# A helical minibinder against a Pseudomonadota terminase

The starting design is a 71-residue minibinder that lays its second helix across a terminase from Pseudomonadota, possibly a single domain of that protein. All structures and binding effects described here are computed, not measured.

Target sequence: MRTMNYADWMKEGIRRFGPDQMDWRFVCPSCGHIANLQDWKDAGASSRQAAFSCVGRYLNDPVVSKNTFKNTGGPCDYAGGGLIGLNPVEIVMEGERNTRVFEFADA

Starting binder: GRARLERRLRRIVARVAREHPPEDGWDRFIFRSLVVYLFLNADAGMAALSDEEIYERFAAFWLRARERHRQ

The two are predicted to dock like this:
């Protein structure tokens, strides 16, 4: 796990993907699935779930559970707030609770 | 300095939010990310612009992003 302050995390995302955060791509730590934030929105997830729980949780497809923890390319039903916390990046928020999120995908 | 520019930016952001409010959770997420982007780019060049010029640039950026990501 690595720790980034929020400003540095934002700068890295902008460097990789540009200033529109909805284009930013993330890797699920459970199954390896790559999605951008628009994919979570399109699947019906809230913004708080993007890059936190796998997009597969919101796709209404029961076979996604077969991918969870299996590094298959997913998607899967991994939940970031569950008992097994795999999210590798801790973002330090000044004046707020820190959050743990998915790693950026390669640009 | 910087503190003065940030006070100017907070007023401008509040004006844009009042005039073009984010309407749901994804709108608020996008708007907040653009506010962070604005503050990350706060420098002497931005400080030299008038409040109205900064307002017009930021409002246009917000409205374009909102339209791009809405149905």
């Amino acid at each position: 796990m690595r720790t980034m302050n929020y400003a540095d995390w934002m700068k890295e995302g902008i460097r990789r993907f540009g200033p529109d955060q909805m284009d930013w791509r993330f890797v699920c730590p459970s199954c390896g699935h790559i999605a951008n934030l628009q994919d979570w929105k399109d699947a019906g997830a809230s913004s708080r779930q993007a890059a936190f729980s796998c997009v597969g949780r919101y796709l209404n497809d029961p076979v996604v559970s077969k991918n969870t923890f299996k590094n298959t390319g997913g998607p899967c039903d991994y939940a970031g707030g569950g008992l097994i916390g795999l999210n590798p990046v801790e973002i330090v928020m000044e004046g707020e609770r820190n959050t743990r999120v998915f790693e950026f995908a390669d640009a | 300095g910087r503190a003065r520019l940030e006070r100017r930016l907070r007023r401008i952001v509040a004006r844009v939010a009042r005039e073009h409010p984010p309407e749901d959770g994804w709108d608020r997420f996008i708007f907040r990310s653009l506010v962070v982007y604005l503050f990350l780019n706060a420098d002497a060049g931005m400080a030299a612009l008038s409040d109205e010029e900064i307002y017009e640039r930021f409002a246009a950026f917000w409205l374009r992003a909102r339209e791009r990501h809405r149905q």

At one end of binder helix 2, Trp26, Phe29 and Ile30 gather around target Met22. Further along, Val36, Tyr37 and Leu40 face the target stretch from Tyr6 to Pro19. Binder helix 4 brings Arg68 and His69 to target Asp20.

Each mutant is made from, and compared with, the working design, meaning the best binder so far. All substitutions are in the binder.

## The surface around target Met22

The first mutant has leucine in place of Trp26, methionine in place of Phe29 and valine in place of His69. Trp26 lies against target Met22, Trp40, Lys41, Ser46 and Ser47. Phe29 meets target Gln21, Met22, Leu37 and Ser47, and His69 hydrogen-bonds to target Asp20 and Gln38. The combination is computed to be strongly unfavorable. No reliable bound arrangement emerges, perhaps because leucine covers less surface than tryptophan and valine cannot supply histidine's side-chain hydrogen bonds.

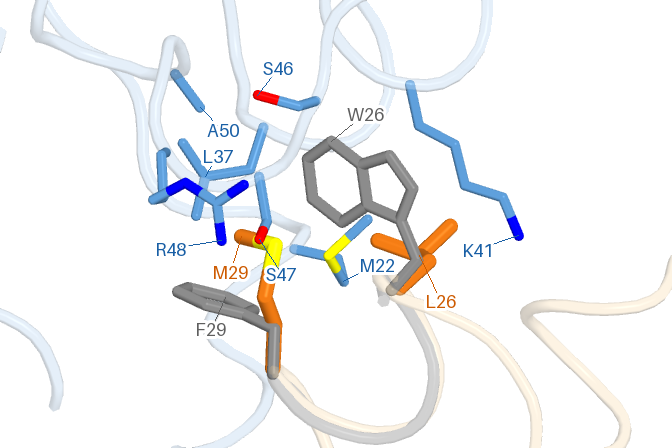
Leu26 and Met29 are overlaid on the working design's pose near target Met22, Leu37 and Ser47, with old side chains gray, new ones orange and target residues blue. These views use one predicted model apiece and draw its polar contacts as dashes; the description keeps to bonds found in a majority of the models.

Next come arginine in place of Trp26, tryptophan in place of Phe29 and leucine in place of Val36. The original aromatics share target Met22 and Ser47, while Val36 touches target Tyr6 and Met10. This is computed to be highly unfavorable, and the binder's placement becomes uncertain. A charge may suit the tryptophan's site poorly, and the two enlarged side chains may crowd the helix.

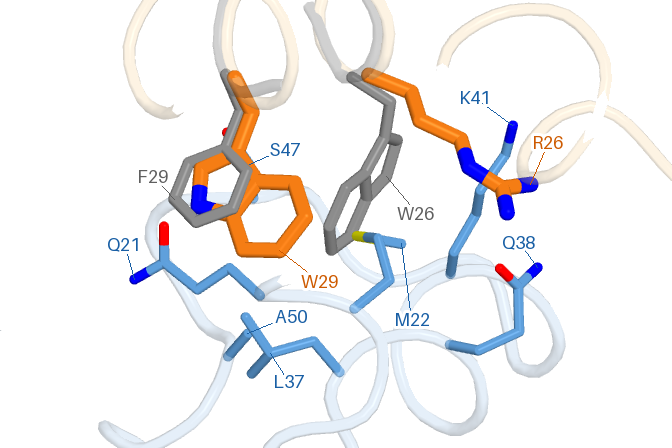
Arg26 and Trp29 are overlaid on the working design's pose beside target Gln21, Met22, Leu37 and Lys41.

Glutamine in place of Trp26, valine in place of Ile30 and lysine in place of His69 all alter residues that touch target Met22. The mutant is computed to be unfavorable by a wide margin. It yields no dependable complex, plausibly because the methionine loses nonpolar cover. Trp26 is the common loss in these first mutants, though none isolates it.

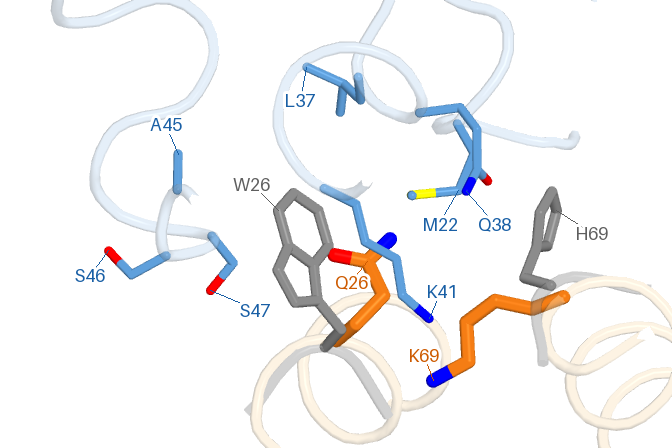
Gln26 and Lys69 are overlaid on the working design's pose near target Met22, Gln38 and Lys41.

## The Pro19 face and the periphery

Arginine in place of Gly25 is paired with lysine in place of Phe61. The original residues only graze target Ser47 and Pro19, respectively. The pair is computed to be unfavorable, with no clear docking position. Such light contacts do not explain the result, although lysine might disturb packing between the binder's own helices.

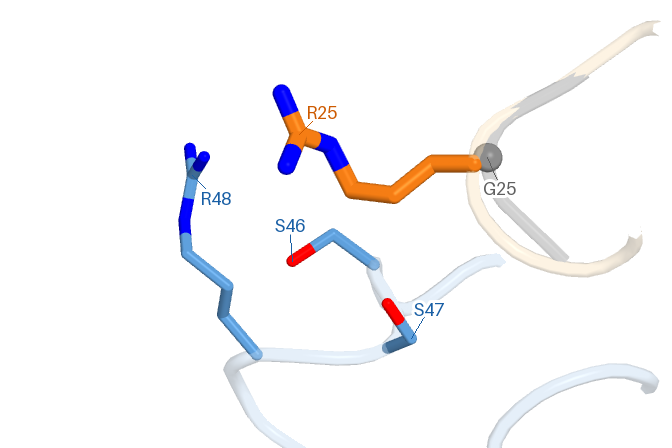
Arginine in place of Gly25 is shown beside target Ser46, Ser47 and Arg48.

Another mutant puts lysine in place of Tyr37, which rests on target Ile14 and Pro19, and tyrosine in place of Arg68, which forms salt bridges with target Asp20 and Asp23. It is computed to be unfavorable. Its binding geometry is unresolved, but placing a charge on a nonpolar patch and removing one from an acidic patch could both be costly.

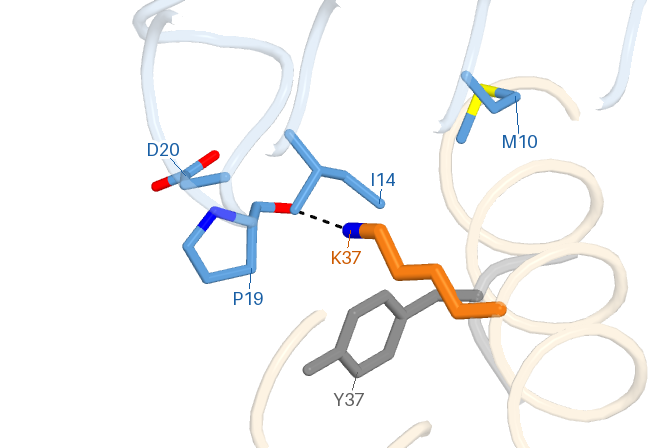
Lysine in place of Tyr37 is shown with target Met10, Ile14, Pro19 and Asp20.

In helix 3, glutamates go in place of Ala44 and Gly45, neither of which keeps contact with the target. The change is computed to be favorable, and both substitutions enter the working design. The glutamates make no lasting target contact either, so the interface offers no explanation. Greater helix stability or a lower net positive charge is a possibility.

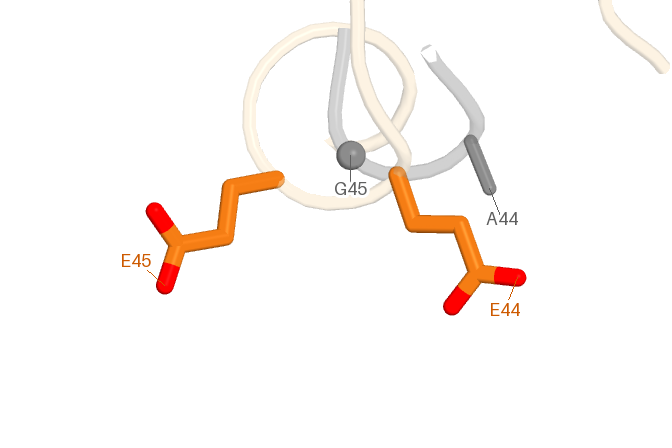
Glutamates in place of Ala44 and Gly45 are shown, with no target residue near enough to draw.

Tyrosines then go in place of Arg32, which brushes target Tyr6, Met93 and Glu96, and Arg70, a loop residue just reaching target Lys41. The result is computed to be strongly unfavorable, and the binder cannot be placed reliably. These faint contacts hardly account for so large an effect, though exposed positions may prefer flexible, charged side chains.

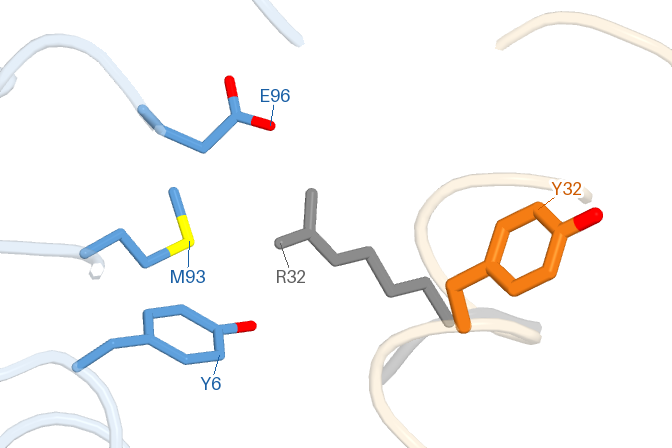
Tyrosine in place of Arg32 is shown near target Tyr6, Met93 and Glu96.

Phenylalanine in place of Tyr37 removes the hydroxyl from the ring lying on target Ile14 and Pro19. With it comes tyrosine in place of Gln71, the terminal residue that skims target Asp42. This mutant is computed to be unfavorable and has no well-defined complex. Either the hydroxyl or the added terminal aromatic could be responsible.

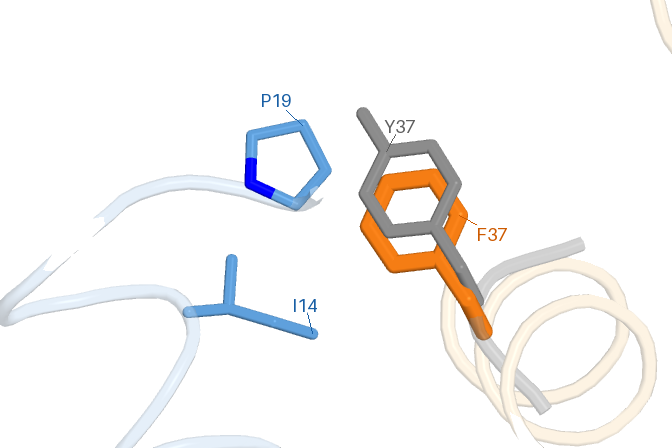
Phenylalanine in place of Tyr37 is shown against target Ile14 and Pro19.

## Along binder helix 2

Lysine in place of Val36, which contacts target Tyr6 and Met10, accompanies glycine in place of Gln71, near target Asp42. The pair is computed to be unfavorable. Lys36 keeps target Tyr6 but loses Met10, and Gly71 has no steady partner. Binder Leu40 shifts from target Lys11 to Ala7 and Met10, while binder Ser33 gains a hydrogen bond to target Gln21. Those gains may not repay the loss of a compact nonpolar residue at 36.

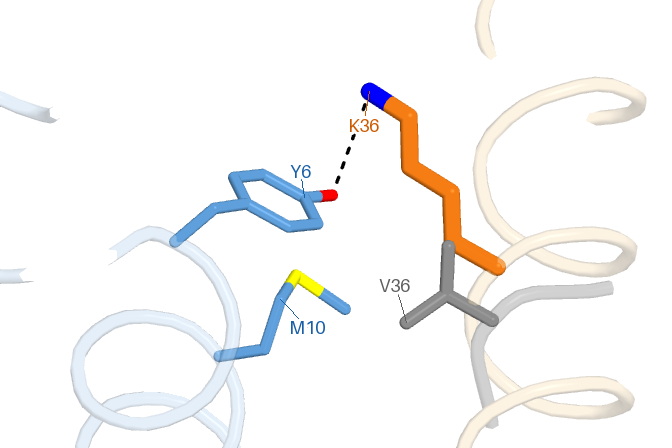
Lysine in place of Val36 is shown with target Tyr6 and Met10.

The next mutant has glutamate in place of Asp27, alanine in place of Phe29 and arginine in place of Met46. Only Phe29 steadily engages the target, at Gln21, Met22, Leu37 and Ser47. The set is computed to be strongly favorable, and all three substitutions join the working design.

Ala29 touches target Gln21 and hydrogen-bonds to it through its own backbone, while Glu27 and Arg46 have no persistent target contact. Binder Arg32 gains a hydrogen bond to target Tyr6, and binder Ser33 gains one to the backbone of target Pro19. Binder Trp26 reaches target Ala50 but gives up its bond to the backbone of target Ala45. Removing the rigid ring may let the helix seat differently, although the other substitutions could contribute.

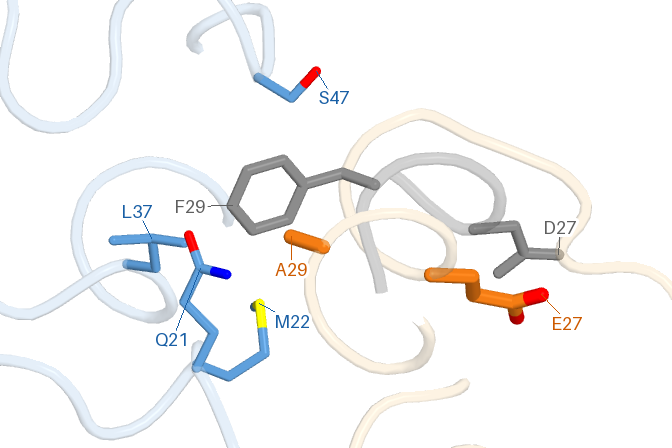
Alanine in place of Phe29 and glutamate in place of Asp27 are shown with target Gln21, Met22, Leu37 and Ser47.

Glutamate in place of Ile30 is combined with asparagine in place of Arg68. Ile30 leans on target Met22, and Arg68 pairs with target Asp20 and Asp23. This is computed to be highly unfavorable, leaving no trustworthy pose. Electrostatics is a likely cause, since the mutant adds a negative charge and removes a positive one near the target's aspartates.

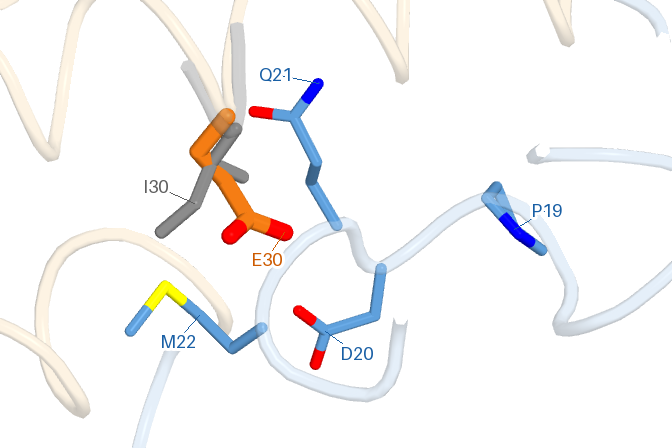
Glutamate in place of Ile30 is shown beside target Pro19, Asp20, Gln21 and Met22.

Leucine in place of Gly25, at the edge of target Ser47, comes with tyrosine in place of Arg32, now hydrogen-bonded to target Tyr6. The effect is computed to be strongly unfavorable, and the binding mode is uncertain. Crowding at 25 or loss of the arginine could explain it. Both mutants carrying Tyr32 fare badly, but each has a second substitution.

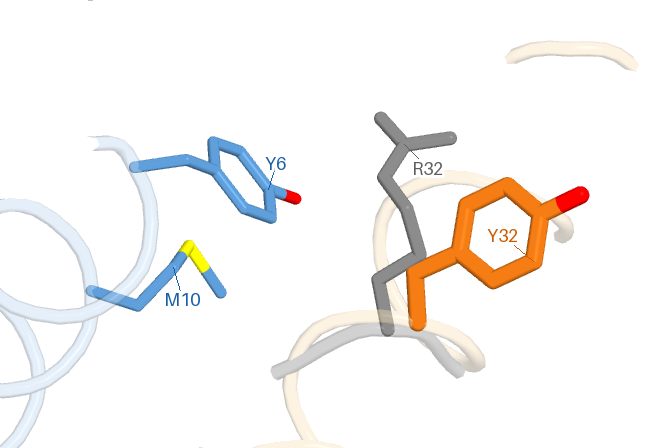
Tyrosine in place of Arg32 is shown with target Tyr6 and Met10.

## Where binder helices 2 and 4 meet the target

Alanine in place of Gly25, lysine in place of Leu40 and leucine in place of Phe61 are tried together. Gly25 grazes target Ser47, Leu40 lies against target Lys11 and Ile14, and Phe61 now rests on target Pro19. The mutant is computed to be very unfavorable, with no settled placement. One plausible cost is that Lys40 trades a nonpolar contact for a positive charge beside target Lys11.

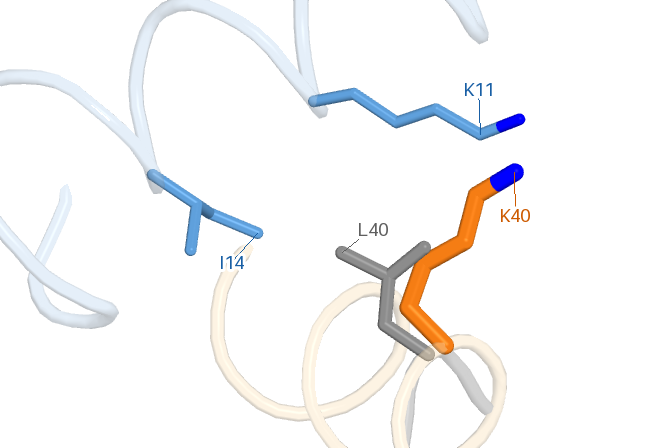
Lysine in place of Leu40 is overlaid on the working design's pose near target Lys11 and Ile14.

Methionines go in place of Leu34 and Phe61, both touching target Pro19, with phenylalanine in place of His69, which hydrogen-bonds to target Asp20, Gln38 and, through its backbone, Lys41. This is computed to be strongly unfavorable. Met34 touches target Pro19 and Asp20, Met61 disengages, and binder Ser33 no longer nestles against target Gln21. Phe69 meets target Met22 and Lys41 but makes none of the histidine's hydrogen bonds, which is probably a major cost.

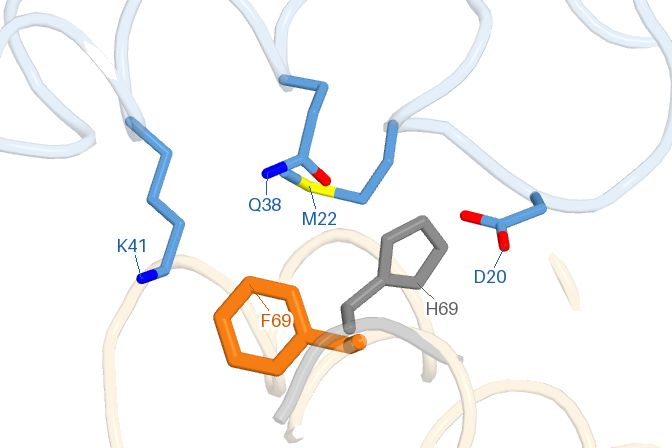
Phenylalanine in place of His69 is shown among target Asp20, Met22, Gln38 and Lys41.

Valine in place of Ala29, which sits against target Gln21, joins glutamate in place of Tyr37 and glutamine in place of Phe61. Both aromatics contact target Pro19, and Tyr37 also covers target Ile14. The combination is computed to be highly unfavorable. Val29 still touches target Gln21 but loses the backbone hydrogen bond, Glu37 keeps the tyrosine's nonpolar neighbors, and Gln61 only skims the proline. Binder Trp26 regains its bond to target Ala45, but Ser33 loses packing with target Gln21 and Trp24, and Leu40 with target Ile14. A branched residue at 29 and a carboxylate on a hydrophobic patch may together unseat the helix.

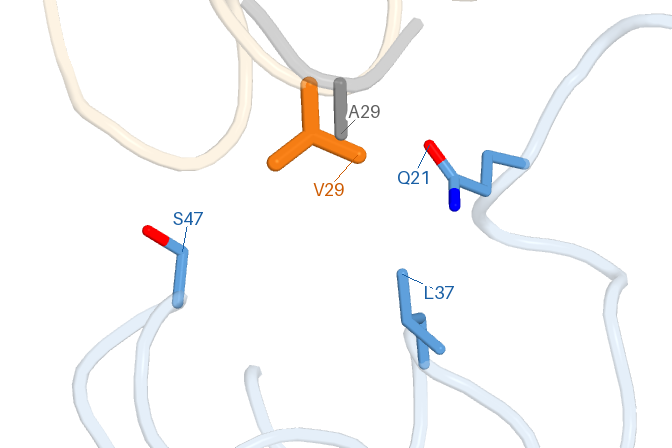
Valine in place of Ala29 is shown near target Gln21, Leu37 and Ser47.

Phenylalanine in place of Ser33 is paired with isoleucine in place of Val36. Ser33 hydrogen-bonds to the target backbone at Pro19 and Gln21 and lies against target Trp24, while Val36 now contacts target Met10 and Ile14. The pair is computed to be strongly unfavorable, and no convincing complex forms. The serine's snug polar site probably cannot hold a phenyl ring, though isoleucine may add to the penalty.

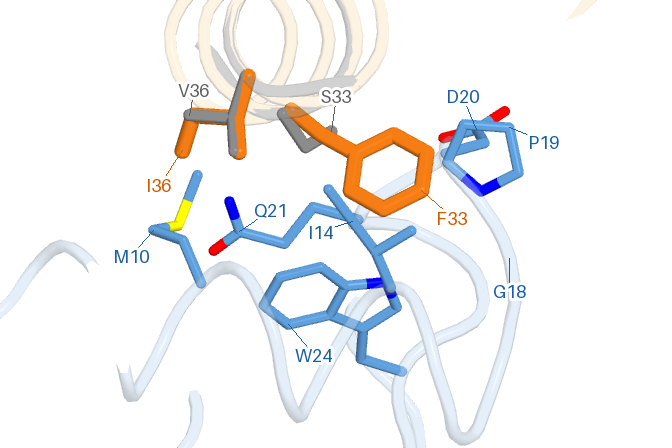
Phe33 and Ile36 are overlaid on the working design's pose with target Met10, Ile14, Pro19, Gln21 and Trp24.

Arginine in place of Ala29, tyrosine in place of Leu34 and serine in place of Phe61 alter a neighbor of target Gln21 and two neighbors of target Pro19. The mutant is computed to be about neutral, so the working design is kept. Arg29 retains the backbone bond to target Gln21, adds hydrogen bonds to that residue and the backbone of target Ser47, and reaches target Leu37. Tyr34 contacts target Pro19 and Asp20. Ser61 disengages, binder Arg32 loses its bond to target Tyr6, and binder Ser33 loses packing with target Gln21. Gains and losses may cancel, and position 29 appears to have room for a long, flexible side chain.

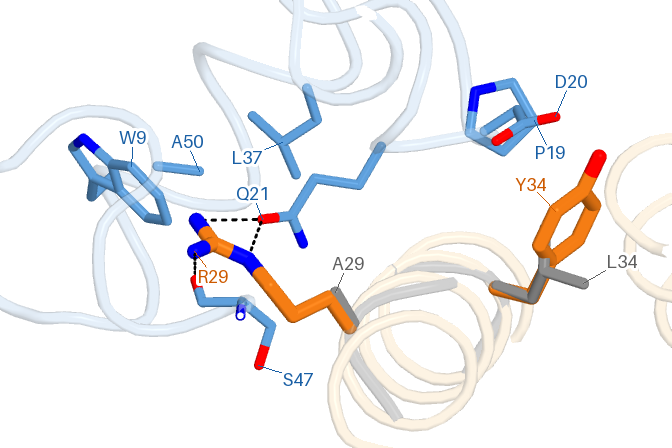
Arginine in place of Ala29 and tyrosine in place of Leu34 are shown with target Pro19, Asp20, Gln21, Leu37 and Ser47.

## The interface as a whole

The best design carries Glu27, Ala29, Glu44, Glu45 and Arg46. It is computed to be far more favorable than the start, and its interface is predicted with confidence.

Final binder: GRARLERRLRRIVARVAREHPPEDGWERAIFRSLVVYLFLNADEERAALSDEEIYERFAAFWLRARERHRQ

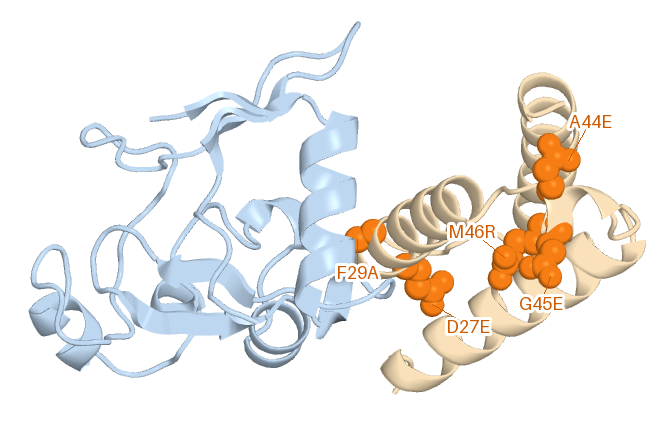
The final complex is shown with the target pale blue, the binder pale orange and side chains that differ from the start as orange spheres.

Every mutant combines substitutions, so preferences at single positions are inferences. The predictions favor a binder with tryptophan at 26, spanning target Met22, Trp40 and Lys41, and nonpolar isoleucine at 30 beside it. They favor hydrophobic cover from Val36, Tyr37 and Leu40 around target Ile14. The preferred polar contacts are a small hydrogen-bonding serine at 33, Arg32 at target Tyr6, and Arg68 and His69 at target Asp20, Asp23 and Gln38.

Binder position 29 does best when its backbone can bond to target Gln21, as with alanine or arginine. Positions 34 and 61 can vary in at least one combination, and charged residues suit 27 and 44 to 46, off the interface. The predictions argue against replacing Trp26, adding bulk at 25 or 33, putting charges at 30, 36, 37 or 40, and giving up the polar contacts at 32, 68 and 69.